# Changing a nanobody's CDR3 against a PAAR domain-containing protein

The surface this nanobody covers is a patch of loops and short strands, where aromatic and aliphatic side chains lie among exposed backbone groups. It belongs to a PAAR domain-containing protein from Oxalobacteraceae. All structures here are computed rather than measured, so every effect on binding is a prediction.

Target sequence: MSIVGFIVVGDRTSHGGVALTGDQTWLVDGAAVARMGDLVSCPRCQRTVSIATSKDPAFTSFGAPAAFDGDRTDCGAILYSRHNAHAGLSDGAGA

Starting nanobody: QVQLVESGGGLVQAGGSLRLSCAASGRTSSINSMGWFRQAPGKEREFVAAIYLSDGDTYYADSVKGRFTISRDNAKNTVYLQMNSLKPEDTAVYYCAASSRSFRGYGTGPYDYWGQGTQVTVSS

The predicted pose of the binder on its target:
């Protein structure tokens, strides 16, 4: 499996949450790519949380690094990309 | 390191046509895709159209499909947006953008370089 997919708005977390915000100038299949600092709902933690990690911190848009499959929120939830087979970093691209 | 300059905006009656141009200069050999965005007053900037420069694949917002066409002149590092059947709701500042980053899959971005914008006004 050679692609680590971008997180986009609507992608889910291990805590049953969904990514809520992203960069509206950067669309993958019509959904905005989420970055570090973008908001994620978290029903398990009963609050809105922020994306806290990036597998490629240099891959930024407007100063915020993109989030990828396996990145985490500030509450520790794991983000899952719907695009792992289709859109993301390829093997050898850092993370 | 890449500069983008838009031209061709103006005032046009509904049903009319305009052709926008975006000239890229500087280190243009690294550009992988170019696109057009627009922003009406009080609204967020929205995607209009994009073209991948390696294979010429194009992508359009649903609101402009069938009316707008993005194209490219490889010899001059210029992209065009042909806008036909214009409507008052197409009124906006139109921005050219370019990306030098690659990733797998379909997408419109991320865009590293942005032009200054050109005003398009469609009167009824």
């Amino acid at each position: 499996m050679s692609i680590v997919g971008f997180i986009v708005v609507g992608d889910r977390t291990s805590h049953g949450g969904v990514a809520l915000t992203g960069d509206q100038t950067w669309l993958v299949d019509g959904a905005a790519v989420a970055r570090m600092g973008d908001l994620v709902s978290c029903p398990r933690c009963q609050r809105t949380v922020s994306i806290a990690t990036s597998k490629d911190p240099a891959f930024t848009s407007f100063g915020a690094p993109a989030a990828f499959d396996g990145d985490r929120t500030d509450c520790g939830a794991i983000l899952y990309s719907r695009h792992n087979a289709h859109a993301g970093l390829s093997d050898g691209a850092g993370a | 390191q890449v500069q983008l300059v838009e031209s061709g905006g103006g005032l046009v009656q509904a049903g009319g046509s305009l052709r926008l141009s975006c000239a890229a200069s500087g280190r243009t050999s690294s550009i992988n895709s170019m696109g057009w965005f627009r922003q009406a007053p009080g609204k967020e900037r929205e995607f209009v159209a994009a073209i991948y420069l390696s294979d010429g694949d194009t992508y359009y917002a649903d609101s402009v499909k069938g009316r707008f066409t993005i194209s490219r002149d490889n010899a001059k590092n210029t992209v065009y947006l042909q806008m036909n059947s214009l409507k008052p709701e197409d009124t906006a500042v139109y921005y050219c953008a370019a990306s030098s980053r690659s990733f797998r899959g379909y997408g419109t971005g991320p865009y590293d370089y942005w032009g200054q914008g050109t005003q398009v006004t469609v009167s009824s």

Numbering runs sequentially along each chain and follows no antibody scheme. At the start, the nanobody's CDR3 loop makes most of the contacts, while its framework residues Phe37 and Trp114 rest against target Thr25. Every change below falls in CDR3, and each mutant is compared with the parent sequence, the best design up to that point.

## F103W, T108I and Y111W

What do two tryptophans and an isoleucine do together? They are predicted to strengthen binding, and all three are carried forward. Tyr111 only grazes target Thr25, whereas Trp111 packs against it and hydrogen-bonds to its backbone. Ile108 keeps threonine's backbone hydrogen bond with target Leu27, and Trp103 gives up phenylalanine's contact with target Phe6. The broad indole at 111 is a plausible source of the gain, but no mutant isolates it.

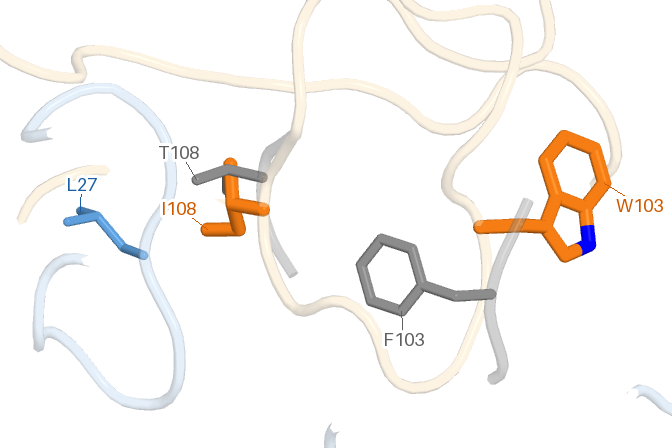
F103W and T108I with target Leu27, the old binder overlaid on the new pose; old side chains are gray, new ones orange and target residues blue. Only one of the repeated predictions is pictured each time, with dashes for its possible hydrogen bonds; only those that persist from model to model count as bonds in the text.

## P110M

Can flexible methionine replace proline? The modelled interaction gets much weaker, so proline stays. Pro110 packs against target Trp26 and Phe59, and the mutant has no reliable pose. Proline's compact ring probably fits these aromatics while also restraining the loop.

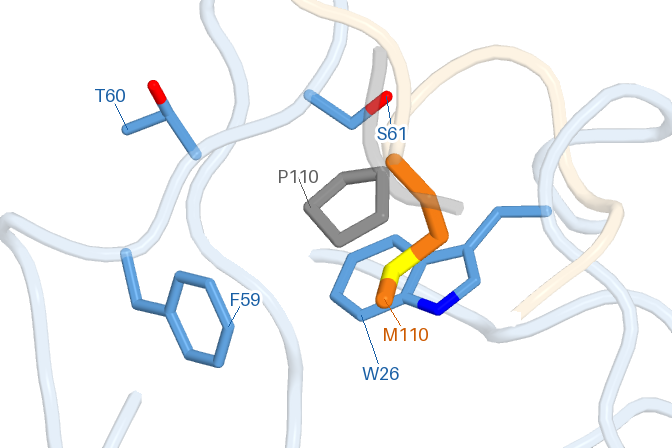
P110M overlaid on the parent's pose, with target Trp26, Phe59, Thr60 and Ser61.

## R101S, G105Q and G107W

What if an arginine shrinks while two glycines gain side chains? This is predicted to diminish binding sharply, and the parent sequence stands. Trp107 reaches target Phe6, Val28 and Ala87, far more than glycine does. However, Ser101 loses arginine's packing on target Phe59 and hydrogen bond to the Thr60 backbone, and Gln105 loses the backbone bond that glycine makes with target Gly88 in this parent. The new packing apparently cannot offset the losses.

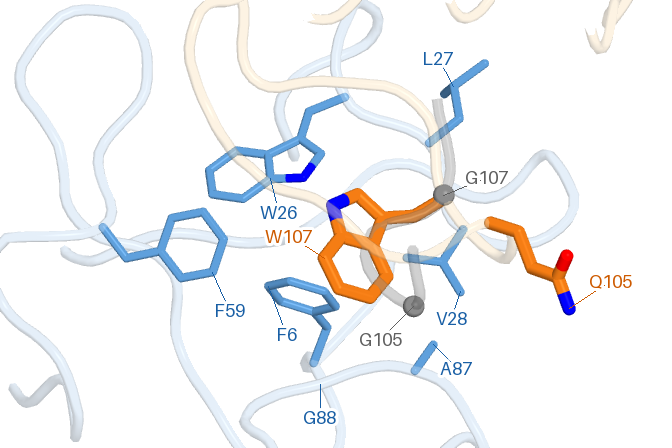
G107W and G105Q with target Phe6, Trp26, Val28 and Ala87.

## G109W

How does the largest side chain fare in place of the smallest? It is predicted to weaken binding greatly and is dropped. Gly109 just brushes target Trp26, and with tryptophan no dependable pose emerges. A light contact need not mean there is room to fill.

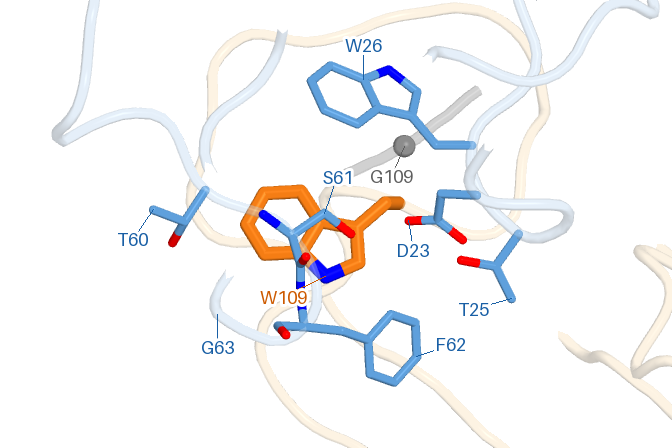
G109W overlaid on the parent's pose, with target Thr25, Trp26 and Phe62.

## Y106L

What comes of trading an aromatic ring for leucine? The modelled interaction gets stronger, and this mutant becomes the parent sequence. Tyr106 packs on target Phe6 and Phe59 and hydrogen-bonds to Trp26. Leu106 instead makes a backbone-to-backbone bond with target Asp29, while the nanobody's Trp103 gains packing on target Val28. Removing the ring seems to let the loop settle differently.

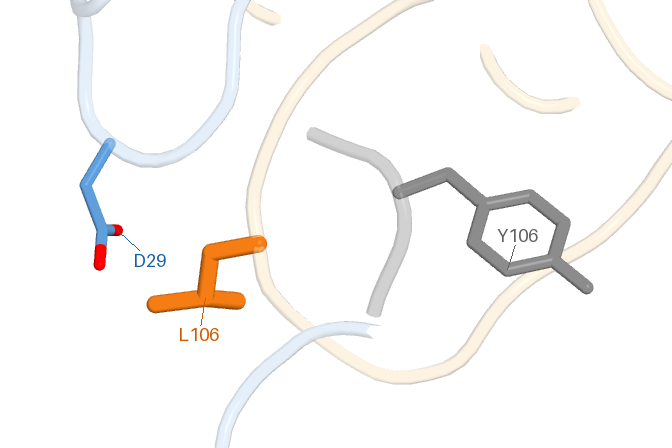
Y106L with target Asp29, the old binder overlaid on the new pose.

## R101Y

Can tyrosine do arginine's job? The change is predicted to weaken binding substantially, so arginine remains. Tyr101 still packs on target Phe59, but the hydrogen bond to the Thr60 backbone disappears. This suggests that the position needs arginine's long reach and hydrogen-bond donors as well as its packing surface.

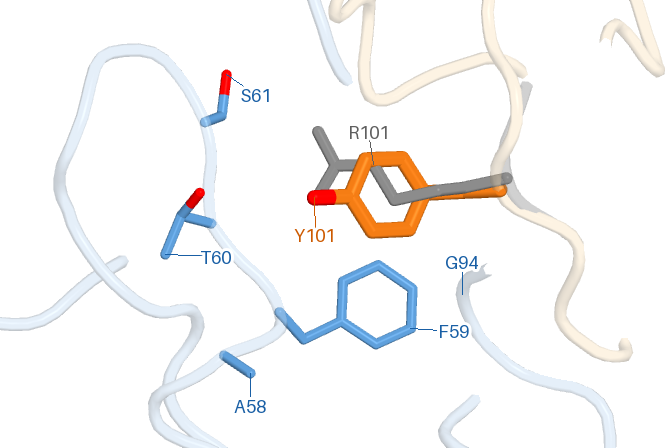
R101Y with target Phe59, Thr60 and Ser61.

## R104F and I108V

What follows when another arginine turns aromatic and isoleucine is trimmed? The pair is predicted to boost binding, and both changes join the parent sequence. Phe104 keeps arginine's packing on target Ile3 and backbone bond with Gly88, and adds contact with Met1. Val108, like isoleucine, packs on target Leu27 and bonds to its backbone. A nonpolar ring should suit the greasy methionine and isoleucine, though neither change is tested alone.

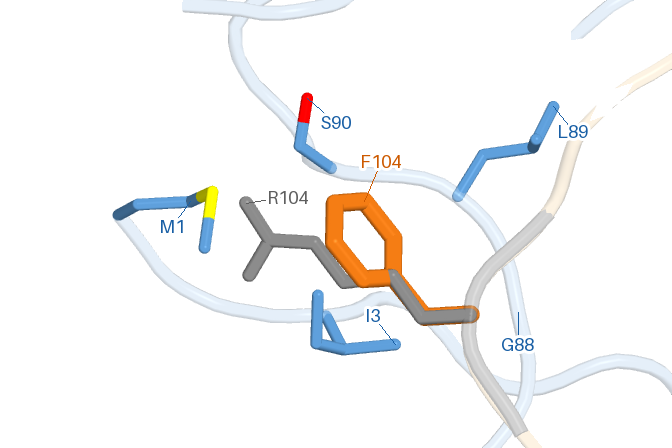
R104F with target Met1, Ile3 and Gly88.

## R101G, F104Y and P110L

How does the loop respond to a glycine, an added hydroxyl and a leucine? The modelled interaction becomes far weaker, and none is kept. No trustworthy pose remains to show what becomes of the contacts with target Phe59, Thr60, Met1 and Trp26. Replacing Arg101 or Pro110 is already costly alone, so this says little about Tyr104.

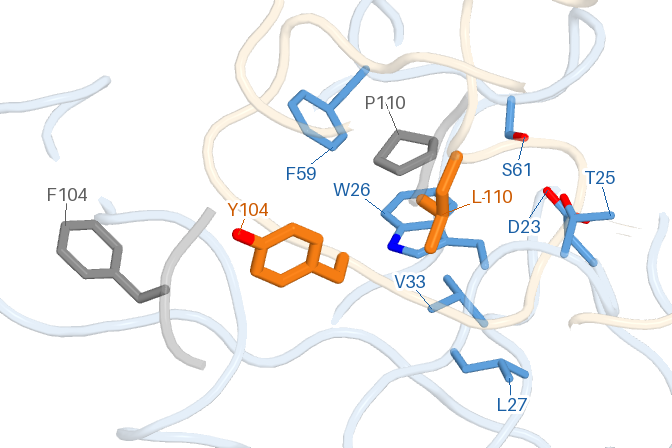
F104Y and P110L overlaid on the parent's pose, with target Thr25, Trp26 and Phe59.

## W103Y

Is one aromatic interchangeable with another here? Tyrosine is predicted to diminish binding markedly, so tryptophan stays. Trp103 packs on target Phe6 and Val28. Tyr103 keeps Phe6, adds Trp26 and Phe59, and hydrogen-bonds to Trp26, but it leaves Val28, and framework Phe47 loses contact with target Leu27. The new contacts may come at the price of a poorer overall seating.

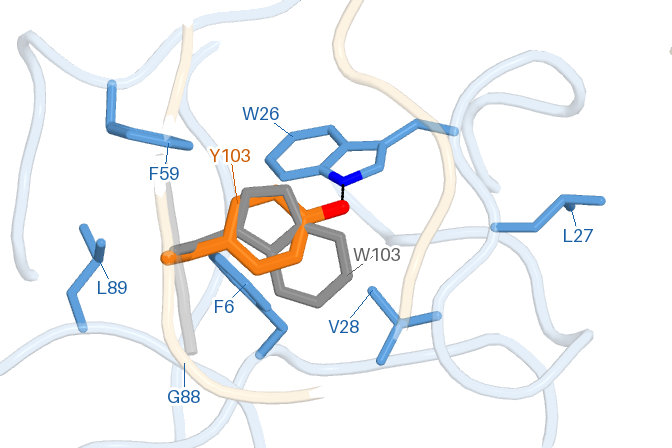
W103Y with target Phe6, Trp26, Val28 and Phe59.

## R101G, L106Y and P110Y

What about a glycine combined with two tyrosines? This mutant is predicted to weaken binding severely and is set aside. It has no settled pose. It removes both side chains that pack on target Phe59 and restores tyrosine at 106, where leucine bonds to the backbone of target Asp29. Any of the three could contribute.

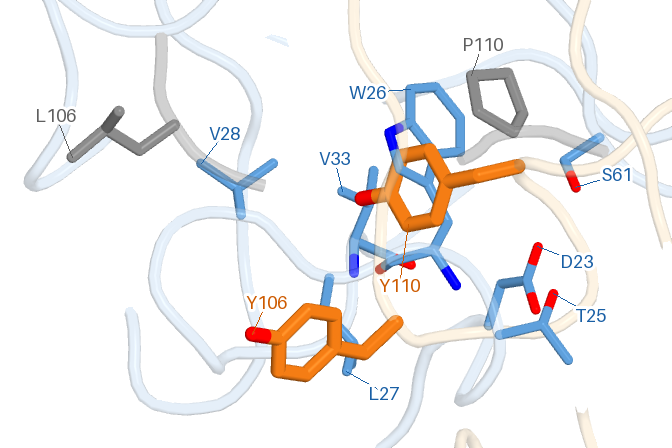
L106Y and P110Y overlaid on the parent's pose, with target Trp26, Leu27 and Val28.

## R101G, G105Y and G109I

Can bulk move from position 101 to positions 105 and 109? The modelled interaction gets much weaker, leaving the parent sequence in place. No pose is reliable. Arginine's hold on target Phe59 and Thr60 is removed, and large side chains replace glycines that skim target His86 and Ala87, and Thr25 and Trp26, respectively. Lost anchoring and crowding may both matter.

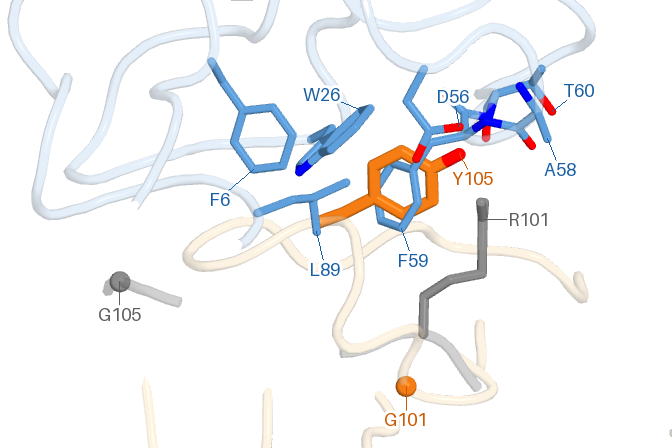
G105Y and R101G overlaid on the parent's pose, with target Phe6, Phe59 and Thr60.

## R101T, S102G and G105Q

What do threonine, glycine and glutamine bring? Together they are predicted to diminish binding greatly, and are discarded. The pose is again uncertain. Threonine is probably too short to copy arginine's bond to target Thr60. Ser102 makes only glancing contact with target Phe59 and Leu89, and its role cannot be separated from the other changes.

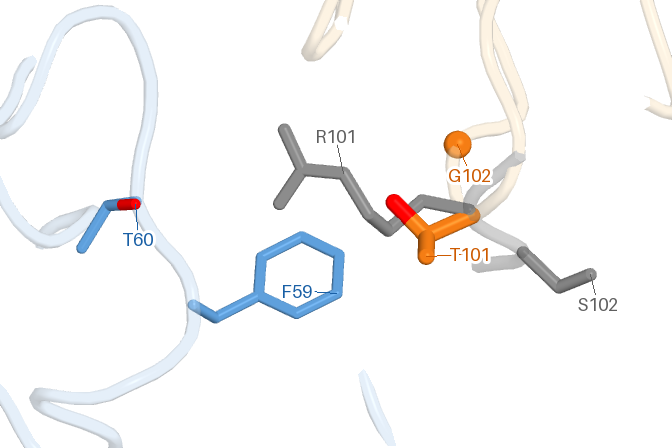
R101T and S102G overlaid on the parent's pose, with target Phe59 and Thr60.

## G109A

Does a single methyl group matter? It is predicted to weaken binding drastically, so glycine is retained. As with tryptophan, no convincing pose forms. Gly109 may lie too close to target Thr25 and Trp26 for any side chain, or it may adopt a backbone shape that other residues resist.

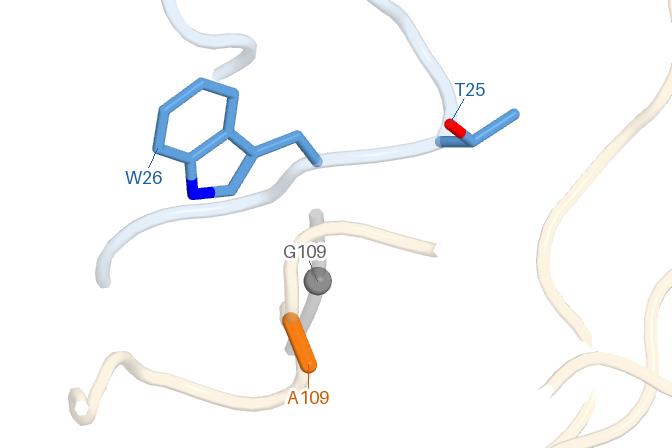
G109A overlaid on the parent's pose, with target Thr25 and Trp26.

## F104L, G105A and W111F

How do three conservative changes add up? The modelled interaction is far weaker, and the parent sequence stands. Ala105 gains packing on target Ala87, but Leu104 holds none of phenylalanine's contacts with Met1, Ile3 and Gly88. Phe111, lacking the indole NH, loses the hydrogen bond to target Thr25 and hardly touches it. The nanobody's Val108 also stops packing on target Leu27. The losses are too widespread to assign to one change.

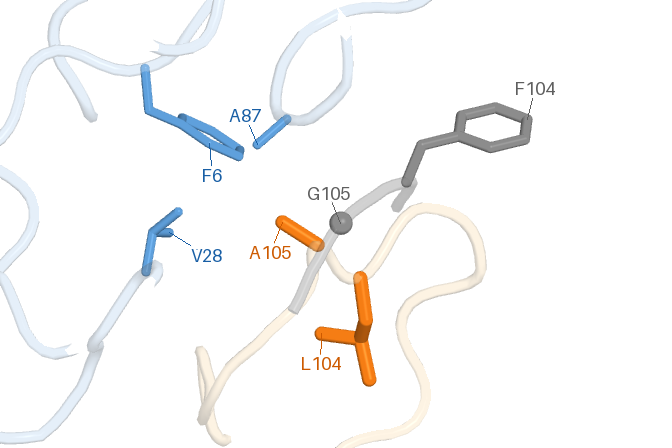
F104L and G105A with target Phe6, Val28 and Ala87, the old binder overlaid on the new pose.

## G105S

What does a small polar side chain do at 105? Serine is predicted to diminish binding steeply and is not kept. It packs on target Ala87, which glycine only skims, and framework Arg45 gains contact with target Thr25. These additions do not explain the result; perhaps the loop needs glycine's backbone freedom.

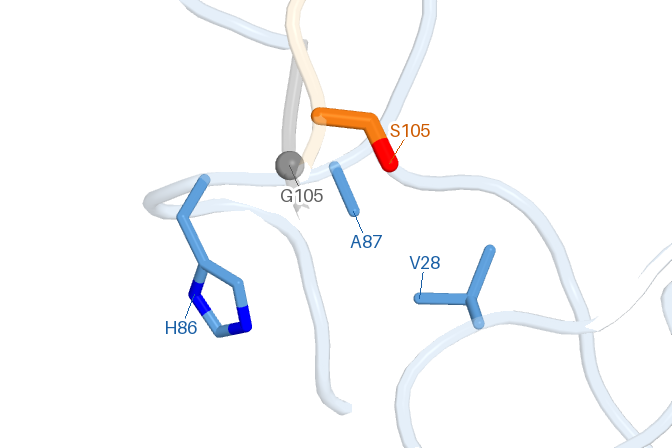
G105S with target Val28, His86 and Ala87.

## G109E

Does a charged residue behave differently at 109? Glutamate is also predicted to weaken binding greatly, and glycine stays. The mutant finds no dependable pose against target Thr25 and Trp26. With small, aromatic and acidic replacements faring alike, the likely problem is having a side chain at all.

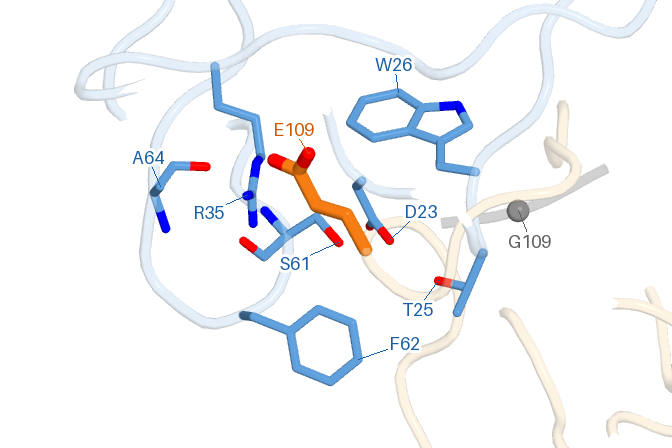
G109E overlaid on the parent's pose, with target Asp23, Thr25, Trp26 and Arg35.

## W103Y, P110F and W111T

What if both tryptophans go and proline becomes phenylalanine? The modelled interaction weakens dramatically, so none of these is adopted. No reliable pose results. The replaced side chains pack on target Phe6, Val28, Trp26, Phe59 and Thr25, so much of the interface is disturbed at once.

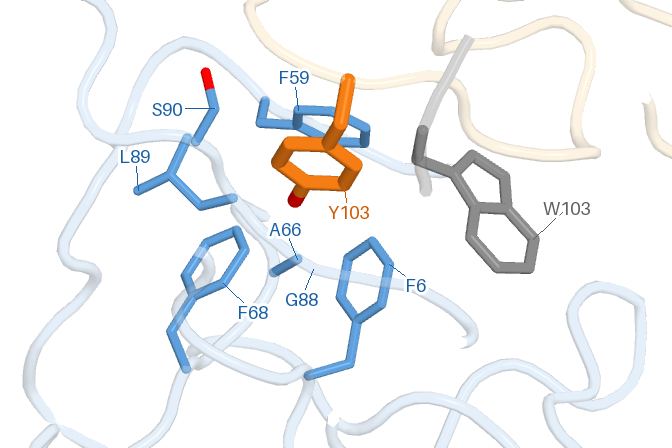
W103Y with target Phe6, Phe59 and Leu89.

## G107L

How does leucine fare in place of Gly107? It is predicted to diminish binding considerably and is dropped. Like glycine, it only brushes the target around Leu27, but the interface shifts. The nanobody's Arg45 gains packing on target Thr25 and Phe62, and its Leu106 on Asp29. Meanwhile Arg101 loses its bond to target Thr60, and Trp103 leaves target Phe6 and Val28. The added bulk seems to displace more valuable contacts.

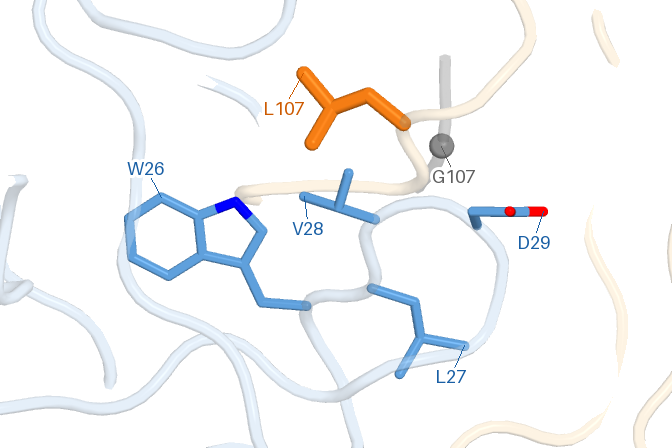
G107L with target Trp26, Leu27, Val28 and Asp29.

## L106R

What does a positive charge do at 106? Binding is predicted to stay about the same, and the parent sequence keeps leucine. Arg106 makes the same backbone bond with target Asp29, with no salt bridge evident. A contact made through the main chain would explain why such different side chains perform alike.

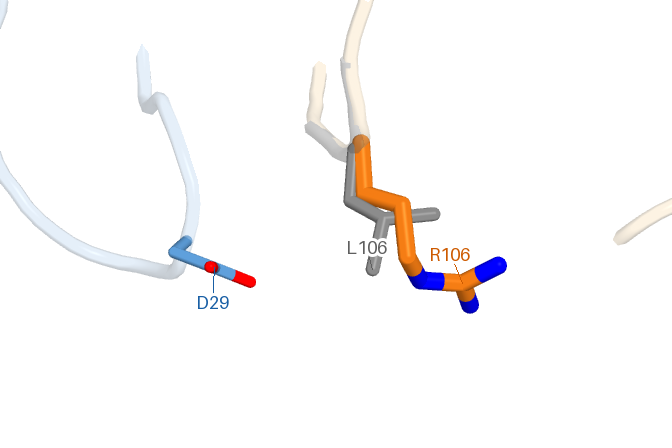
L106R with target Asp29.

## The resulting design

The best design carries F103W, R104F, Y106L, T108V and Y111W. It is predicted to bind far more strongly than the starting nanobody, and its modelled interface is confident.

Final nanobody: QVQLVESGGGLVQAGGSLRLSCAASGRTSSINSMGWFRQAPGKEREFVAAIYLSDGDTYYADSVKGRFTISRDNAKNTVYLQMNSLKPEDTAVYYCAASSRSWFGLGVGPWDYWGQGTQVTVSS

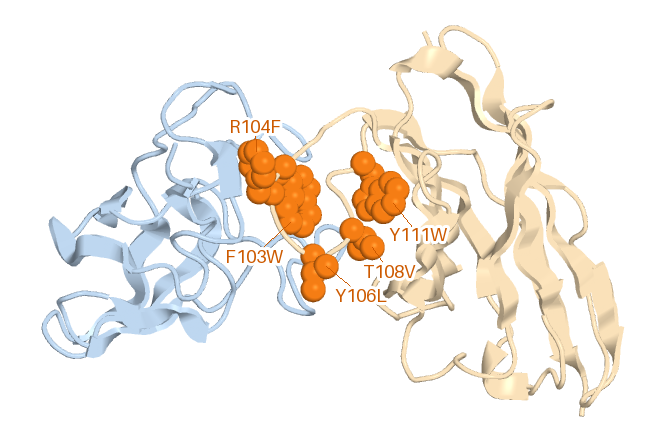
The whole final complex, with the target pale blue, the nanobody pale orange and side chains that differ from the start as orange spheres.

## What does this target want from a binder?

The predictions favor a CDR3 that combines nonpolar packing with hydrogen bonds to the target's backbone. Arg101 supplies both, at target Phe59 and Thr60. Compact Pro110 fits against target Trp26 and Phe59, and Trp103 spans target Phe6 and Val28, where tyrosine is a poor substitute.

They also favor phenylalanine at 104 for target Met1 and Ile3, a small branched residue at 108 for Leu27, and tryptophan at 111 for Thr25, although these arrive only in combinations. The backbones of 104, 106 and 108 pair with target Gly88, Asp29 and Leu27, and position 106 does better with leucine than tyrosine while tolerating arginine. Framework Phe37, Phe47 and Trp114 complete the surface against target Thr25, Leu27 and Phe62.

The predictions argue against replacing Arg101 or Pro110, and against adding side chains at Gly105, Gly107 or Gly109. Those glycines hardly touch the target, yet every mutant that replaces one is predicted to bind far more weakly, even when it gains new contacts.